The target is a bacterial DUF4325 domain-containing protein.

Target sequence: MNKKPEIIINIYDYAGSFAENKDVARTIREKYLFPALKEGKHVILDYSKVDSTTQSFTHALISSAIKNFKEDFFNIVSFKSCTETVRDIIGIVTEYMQKHI

Starting nanobody, numbered sequentially along the chain: DVQLVESGGGLVQAGGSLRLSCAASGFTFSSNTMYWGRQAPGKGREWVSGILSDGSATAYASSVKGRFTISRDNAKNTLYLQMNNLKPEDTALYYCVKRVYRSSGDEFTLRYKDYWGQGTQVTVSS

A model of the two together, with the target as the first chain:
């Protein structure tokens, strides 16, 4: 019964409308994303008010989580309210990381 | 409904160049990140390069970085791969790829389905 509890991580609250700072991404990852994933909670990465991001921010935020949690990451993490630009960057970083480390 | 038709392959000497094209239809091309993939004889499929929907950023496999250039023309619904300084190890069937992530409403996950074209053969002789 684990009706999966959900954790919402509001990217804008930490990174602002242009999410680019790699240190902020690492902080979000280590303080919020990893603990939720270790507890088996579903995580929503909410990009409301985020207009754009960078490949480096996105890599810092999600790449090690994908490596450590593998199929679980794909099943329990979702991305919400992404602009087309943000969605594109998440996609290309995900593909690049799986081919290059 | 999604259709991806690659062209521009052929036989070329090592050190030569080719330009591949992919004509896309059945979806809104200008709203989609696009990729090139390839499959060498006896090998699995390999990701080669990707480009954001507006062309503002690109990524490349390390084996082709500096030699291949991905580009797109959204007015023509066409994806391109300029291949320079070709090597025999670049010999492969080259595919245009559209990746579709699973989504519901304004949420998506990284689980996906790929749509591949028929491919265009590139053969590099030494």
């Amino acid at each position: 019964m684990n009706k999966k509890p959900e954790i919402i991580i509001n990217i804008y609250d930490y990174a602002g409308s242009f999410a680019e700072n790699k240190d902020v991404a690492r902080t979000i990852r280590e303080k919020y994303l990893f603990p939720a994933l270790k507890e088996g909670k579903h995580v929503i990465l909410d990009y409301s008010k985020v207009d754009s991001t960078t490949q480096s921010f996105t890599h810092a935020l999600i790449s090690s989580a994908i490596k450590n949690f593998k199929e679980d990451f794909f099943n329990i993490v979702s991305f919400k309210s992404c602009t087309e630009t943000v969605r594109d960057i998440i996609g290309i970083v995900t593909e690049y990381m799986q081919k290059h480390i | 409904d999604v259709q991806l038709v690659e062209s521009g392959g052929g036989l070329v000497q090592a050190g030569g160049s080719l330009r591949l094209s992919c004509a896309a239809s059945g979806f809104t091309f200008s709203s989609n990140t696009m990729y090139w993939g390839r499959q060498a004889p006896g090998k699995g499929r390999e990701w080669v390069s990707g480009i954001l929907s507006d062309g503002s950023a690109t990524a490349y496999a390390s084996s082709v970085k500096g030699r291949f250039t991905i580009s797109r023309d959204n007015a023509k619904n066409t994806l391109y791969l300029q291949m320079n300084n070709l090597k025999p190890e670049d010999t492969a069937l080259y595919y245009c790829v559209k990746r579709v992530y699973r989504s519901s409403g304004d949420e998506f996950t990284l689980r996906y389905k790929d749509y591949w074209g028929q491919g265009t053969q590139v053969t590099v002789s030494s």

Nothing here was measured in an experiment; all structures and effects on binding are computational predictions.

The first candidate combines Tyr101→Trp, Asp106→His and Thr109→Ser in CDR3, and is predicted to bind far more weakly than the starting design, which remains the incumbent. In the original, binder Tyr101 hydrogen-bonds to the backbone of target Gly91, and Thr109 rests against target Ser78. Binder Asp106 forms a salt bridge with target Lys80 and hydrogen-bonds to Ser81. The candidate has no reliable modelled placement, so the blame cannot be divided among its mutations.

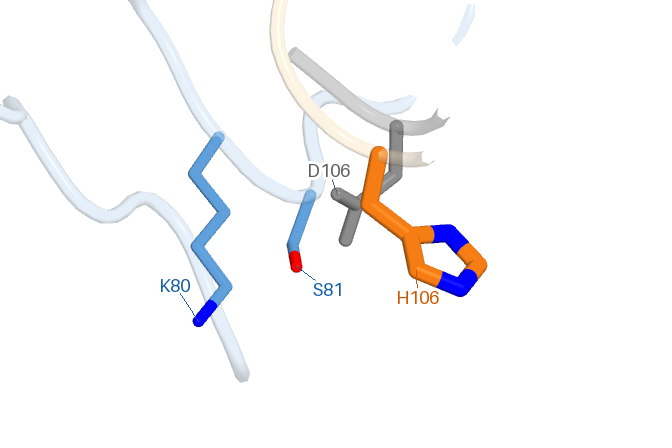
Asp106→His beside target Lys80 and Ser81, with the old side chain in gray, the new one in orange and target residues in blue. In every panel, a dashed line is a polar contact in that particular model; the text follows the consensus of the predictions, so the two can differ.

Phe108→Asp, alone in CDR3, is predicted to be very harmful. The binder's phenylalanine pairs its backbone with target Phe79 while its ring lies against Phe79, Cys82, Arg87 and Ile90. With aspartate, no convincing complex emerges. A small, charged group is probably a poor replacement for a ring in these largely nonpolar surroundings.

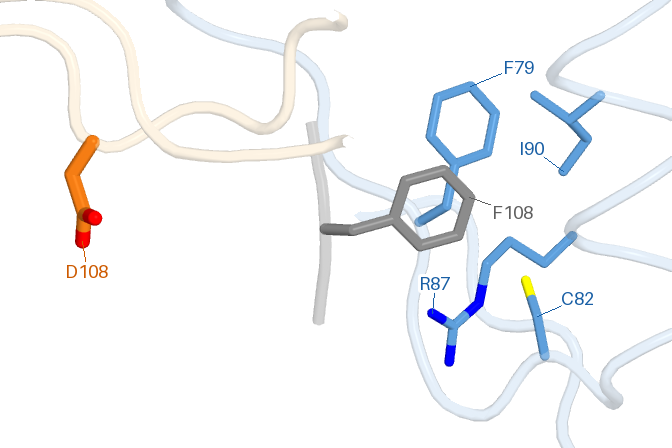
Phe108→Asp, overlaid on the earlier design's pose, with target Phe79, Cys82, Arg87 and Ile90.

With Thr33→Ala in CDR1, Leu52→Ile in CDR2 and Ser104→Val in CDR3, the nanobody is predicted to bind much more tightly, and this candidate becomes the incumbent. Binder Ala33 only grazes target Asp88, to which threonine had hydrogen-bonded. Ile52 keeps leucine's packing on target Asp88 and Ile92 but not Ile89, and neither residue at binder position 104 makes lasting contact. Elsewhere, hydrogen bonds appear from the binder's Thr58 backbone to target Gln55 and from its Arg99 to target Gln98. The interface may have settled into a better fit, though this candidate cannot show which mutation is responsible.

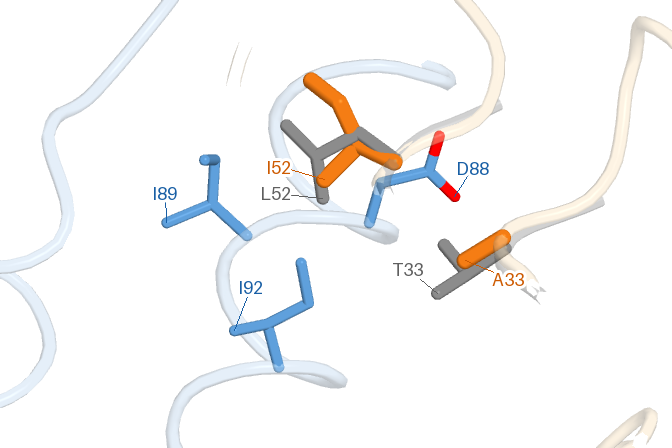
Leu52→Ile and Thr33→Ala with target Asp88, Ile89 and Ile92.

A candidate carrying Ser53→Lys, Glu107→Gln and Leu110→Tyr is predicted to bind far more weakly than the incumbent and is set aside. Binder Ser53, in CDR2, had hydrogen-bonded to target Asp88. In CDR3, Glu107 had engaged target Lys3 and Ser78, and Leu110 had nestled against target Phe73, Phe74, Phe79 and Thr94. Lost charge pairing or crowding of that hydrophobic patch could contribute, but the new pose is too uncertain to tell.

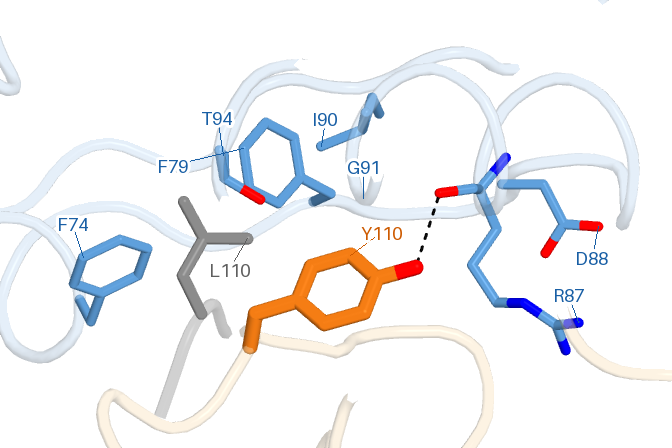
Leu110→Tyr among target Phe74, Phe79, Arg87, Asp88, Ile90, Gly91 and Thr94.

Restoring threonine with Ala33→Thr is predicted to be strongly harmful, so alanine stays. The threonine does not recover its original hydrogen bond to target Asp88 and finds no stable partner, although binder Tyr112 gains a bond to target Gln98. The contacts do not explain so large a drop, but this isolated reversal suggests that alanine matters to the incumbent's advantage.

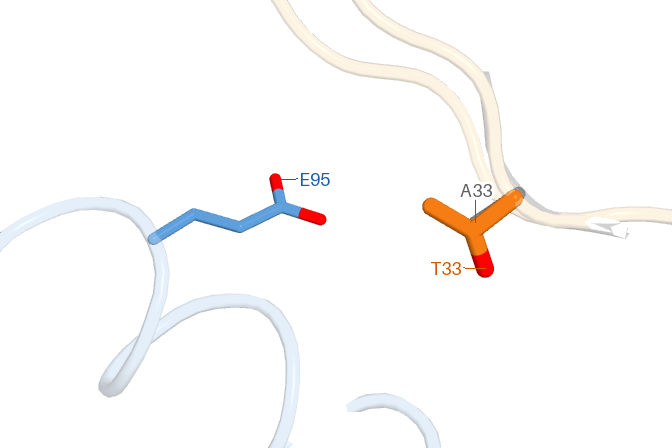
Ala33→Thr near target Glu95, with the old binder overlaid on the new pose.

Arg99→His, in CDR3, gives a nanobody predicted to bind much more weakly. The binder's arginine packs against target Glu95, forms a salt bridge with it and reaches on to hydrogen-bond with Gln98. Histidine, shorter and mostly neutral, still touches and hydrogen-bonds to Glu95 but loses both the charge pairing and Gln98. Binder Phe108 also parts from target Ile90, and Arg111 from target Phe74, suggesting that the loop shifts.

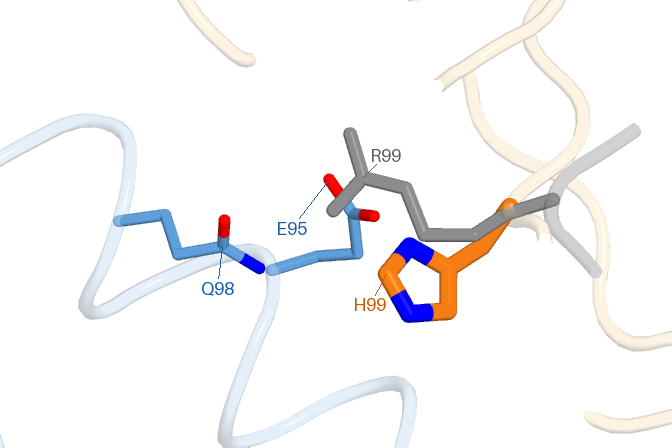
Arg99→His with target Glu95 and Gln98.

At the same position, Arg99→Val is predicted to be very harmful. Valine packs against target Gly91 and Glu95 but cannot replace arginine's polar interactions. Binder Tyr35 picks up a hydrogen bond to Glu95, while Tyr101 loses its bond to the Gly91 backbone and Phe108 and Leu110 lose some packing. Simply touching Glu95 appears not to be enough.

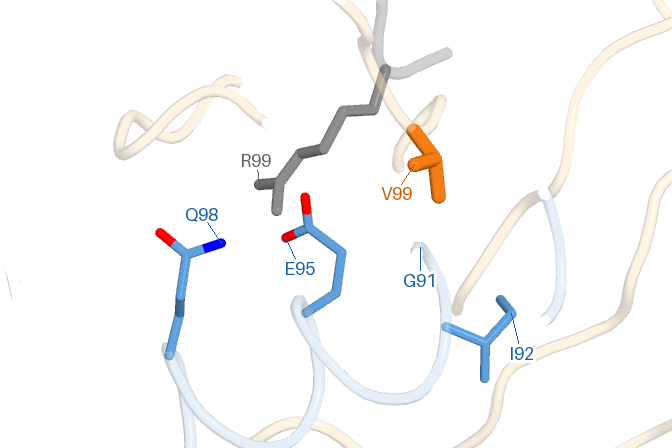
Arg99→Val with target Gly91, Ile92, Glu95 and Gln98.

Together, Ala33→Thr, Ile52→Leu and Ala57→Asn are predicted to weaken binding greatly, leaving the incumbent in place. Binder Thr33 brushes target Glu95 instead of Asp88, Leu52 holds target Ile92 but lets go of Asp88, and Asn57 in CDR2 remains as peripheral as alanine was. The bond from binder Thr58 to target Gln55 also disappears. Because Thr33 was already costly alone, this says little about the other two mutations.

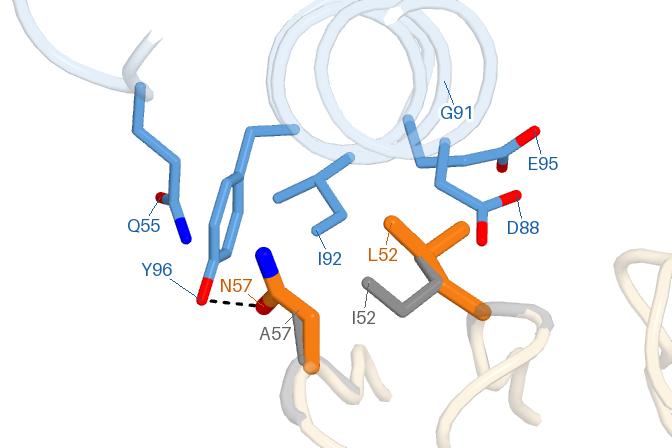
Ile52→Leu and Ala57→Asn near target Gln55, Asp88, Ile92 and Glu95, with the old binder overlaid on the new pose.

The Arg99→Trp candidate is predicted to bind far more weakly. Its broad ring covers target Arg87, Gly91 and Glu95, while binder Tyr101 moves from Gly91 to Arg87. Histidine, valine and tryptophan differ widely in size, yet all give up the Glu95 salt bridge and the Gln98 hydrogen bond. Arginine is retained, and its combination of reach and positive charge is the likely reason it does better.

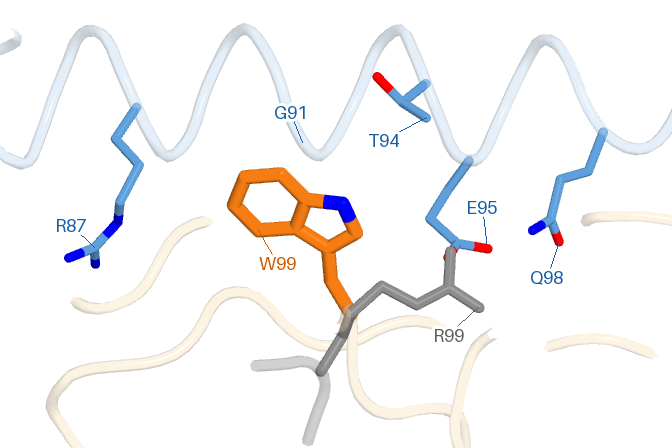
Arg99→Trp with target Arg87, Gly91, Thr94, Glu95 and Gln98.

Next come Ser53→His, Asp106→Val and Tyr112→Asn, a combination predicted to be very harmful and not carried forward. Binder His53 preserves serine's hydrogen bonds to target Asp88 and adds packing on Glu84 and Asp88. Asn112, in CDR3, bonds to target Glu71 and Gln98, where tyrosine only skimmed Gln98. Val106, however, keeps the backbone pairing with target Ser81 while losing the side-chain bond to it and the salt bridge to Lys80. These losses, with binder Tyr101 leaving target Gly91 and Phe108 leaving Ile90, may outweigh the gains.

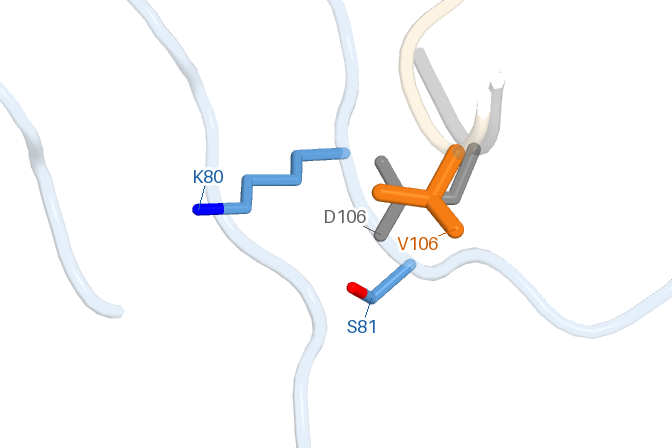
Asp106→Val with target Lys80 and Ser81.

For Phe108→Val, the prediction is much weaker binding. No dependable pose replaces the one in which the binder's ring sat against target Phe79, Cys82, Arg87 and Ile90. Valine is nonpolar, so charge cannot be the whole explanation for the earlier aspartate result. Both side chains are probably too small to fill the site.

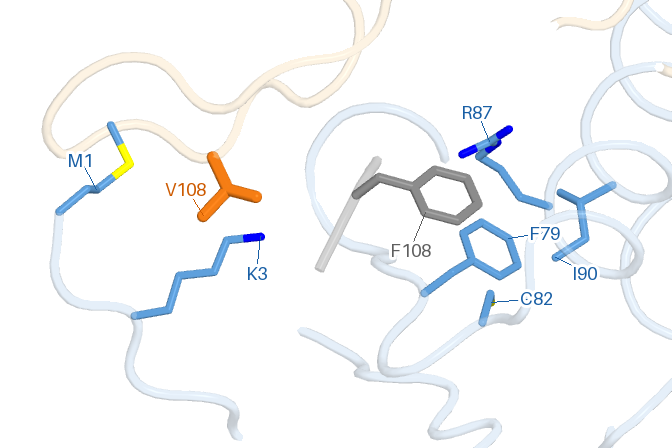
Phe108→Val, overlaid on the earlier design's pose, near target Phe79, Cys82, Arg87 and Ile90.

Combining Ile52→Lys, Val104→Phe and Phe108→Leu is predicted to be severely harmful, and the incumbent stands. Binder position 104 had no persistent partner, but the other mutations put a charge where isoleucine met target Asp88 and Ile92 and remove the ring beside target Phe79. Either could be costly, and without a trustworthy pose they cannot be separated.

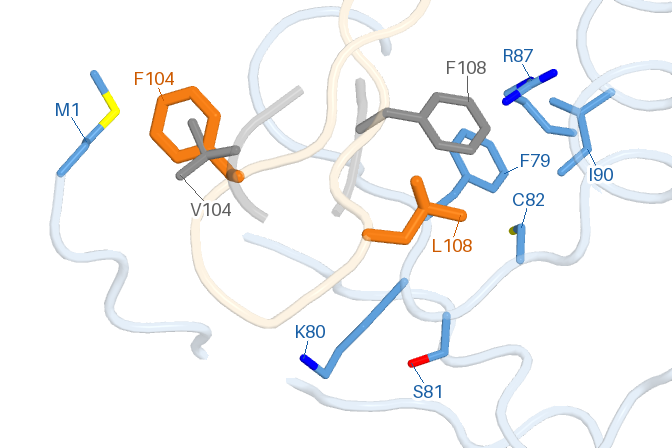
Phe108→Leu and Val104→Phe, overlaid on the earlier design's pose, near target Phe79, Lys80, Ser81, Cys82, Arg87 and Ile90.

Ser53→His on its own is predicted to be very helpful, and this candidate takes over as the incumbent. Binder His53 keeps the backbone and side-chain hydrogen bonds to target Asp88 and lays its ring against Glu84, Thr85 and Asp88. Neighbouring Ile52 also gains packing on target Ile89. Histidine seems to suit this acidic helix by covering more surface without sacrificing serine's polar role. The earlier combination containing His53 therefore probably suffered from Val106, Asn112 or both.

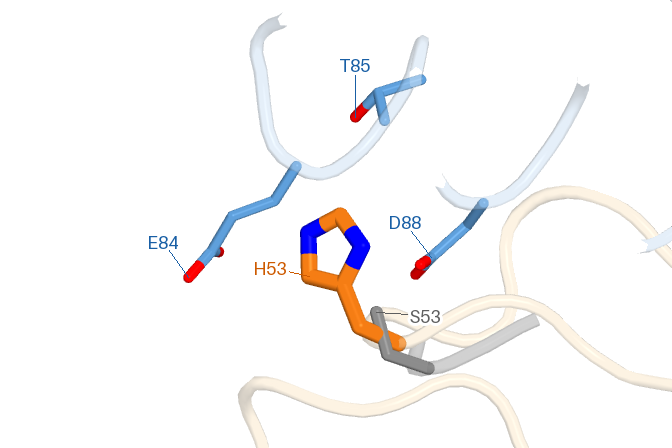
Ser53→His with target Glu84, Thr85 and Asp88.

A candidate with Ser31→Arg, Phe108→His and Asp114→Ile is predicted to bind far more weakly than the new incumbent. In CDR1, Arg31 turns serine's hydrogen bond with target Glu84 into a salt bridge, and in CDR3, Ile114 makes only glancing contact with the target's Ile101. Binder His108 stays against target Phe79 and Cys82 but loses Arg87 and Ile90, and Asp106 loses its salt bridge to target Lys80. A looser CDR3 is a plausible cause, though no single mutation is isolated.

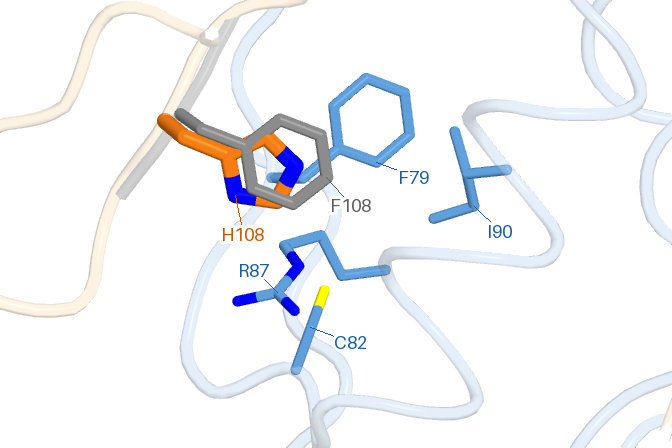
Phe108→His with target Phe79, Cys82, Arg87 and Ile90.

Tyr35→Asp, in CDR1, is predicted to be harmful, though the drop is moderate. The binder's tyrosine had packed against target Glu95, whereas aspartate brings a negative charge close to that glutamate, which probably repels it. Hydrogen bonds from binder Ser31 to target Glu84 and from Arg99 to target Gln98 are also lost. Tyrosine stays.

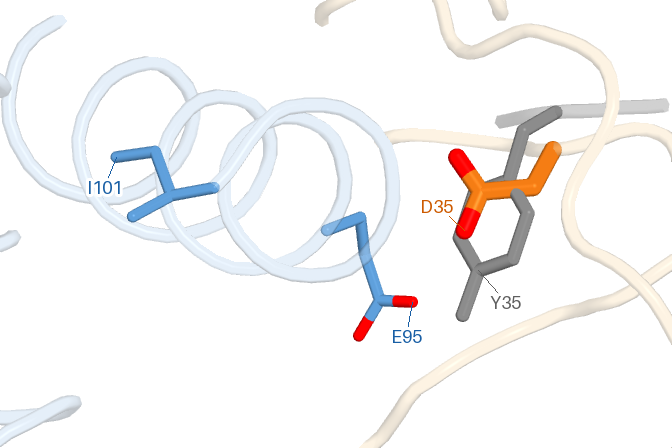
Tyr35→Asp with target Glu95 and Ile101.

With Asp54→Ile, Leu110→Tyr and Asp114→Phe, binding is predicted to be much weaker. In CDR2, Ile54 scarcely reaches target Thr85, like the aspartate before it, while binder Phe114 gains packing on target Glu95, Gln98 and His100. Tyr110 keeps target Phe74 but trades Phe73, Phe79 and Thr94 for Ile90, Gly91 and a hydrogen bond to the Arg87 backbone. Binder Ile52 and His53 also lose some packing. Tyrosine may fit leucine's site poorly, but it is never tested alone.

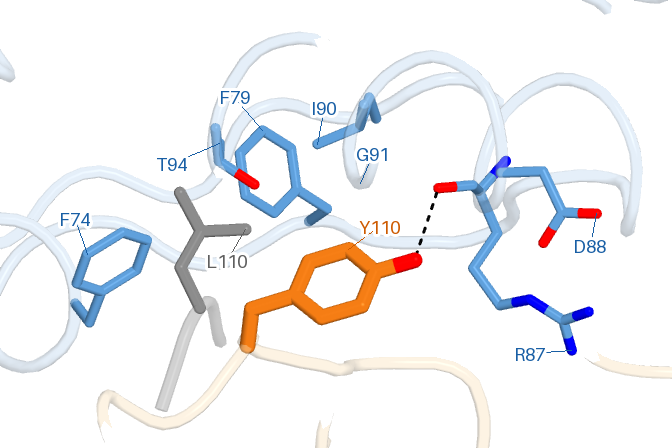
Leu110→Tyr with target Phe74, Phe79, Arg87, Asp88, Ile90, Gly91 and Thr94.

The best design overall carries Thr33→Ala, Leu52→Ile, Ser53→His and Ser104→Val. It has a confidently modelled interface and is predicted to bind far more tightly than the starting nanobody.

Final sequence: DVQLVESGGGLVQAGGSLRLSCAASGFTFSSNAMYWGRQAPGKGREWVSGIIHDGSATAYASSVKGRFTISRDNAKNTLYLQMNNLKPEDTALYYCVKRVYRSVGDEFTLRYKDYWGQGTQVTVSS

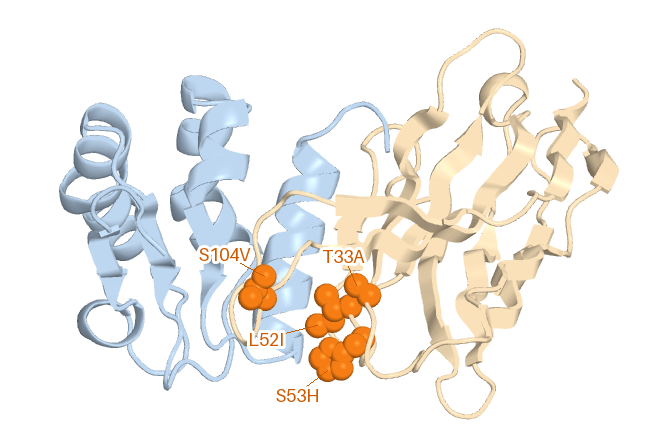
The whole final complex, with the target in pale blue, the binder in pale orange and side chains that differ from the start as orange spheres.

The predictions favor a binder whose CDR3 pairs its backbone with target Phe79 and Ser81 and fills the adjoining hydrophobic surface. Binder position 108 is best served by phenylalanine, large and nonpolar enough to span target Phe79, Cys82, Arg87 and Ile90. Leu110 beside target Phe73 and Phe74, and Asp106 opposite target Lys80, also look worth keeping, although that evidence comes from combined mutations.

Along the target's helix from Glu84 to Tyr96, the predictions favor a small alanine at binder position 33, a hydrophobic isoleucine at 52, and a histidine at 53 that both packs against and hydrogen-bonds to target Asp88. Target Glu95 and Gln98 are best met by the long, positive Arg99, although in the final model it packs on Glu95 and bonds to Gln98 without a clear salt bridge. The changes to avoid are shrinking Phe108, replacing Arg99, restoring Thr33 and placing an acid at binder position 35 next to target Glu95.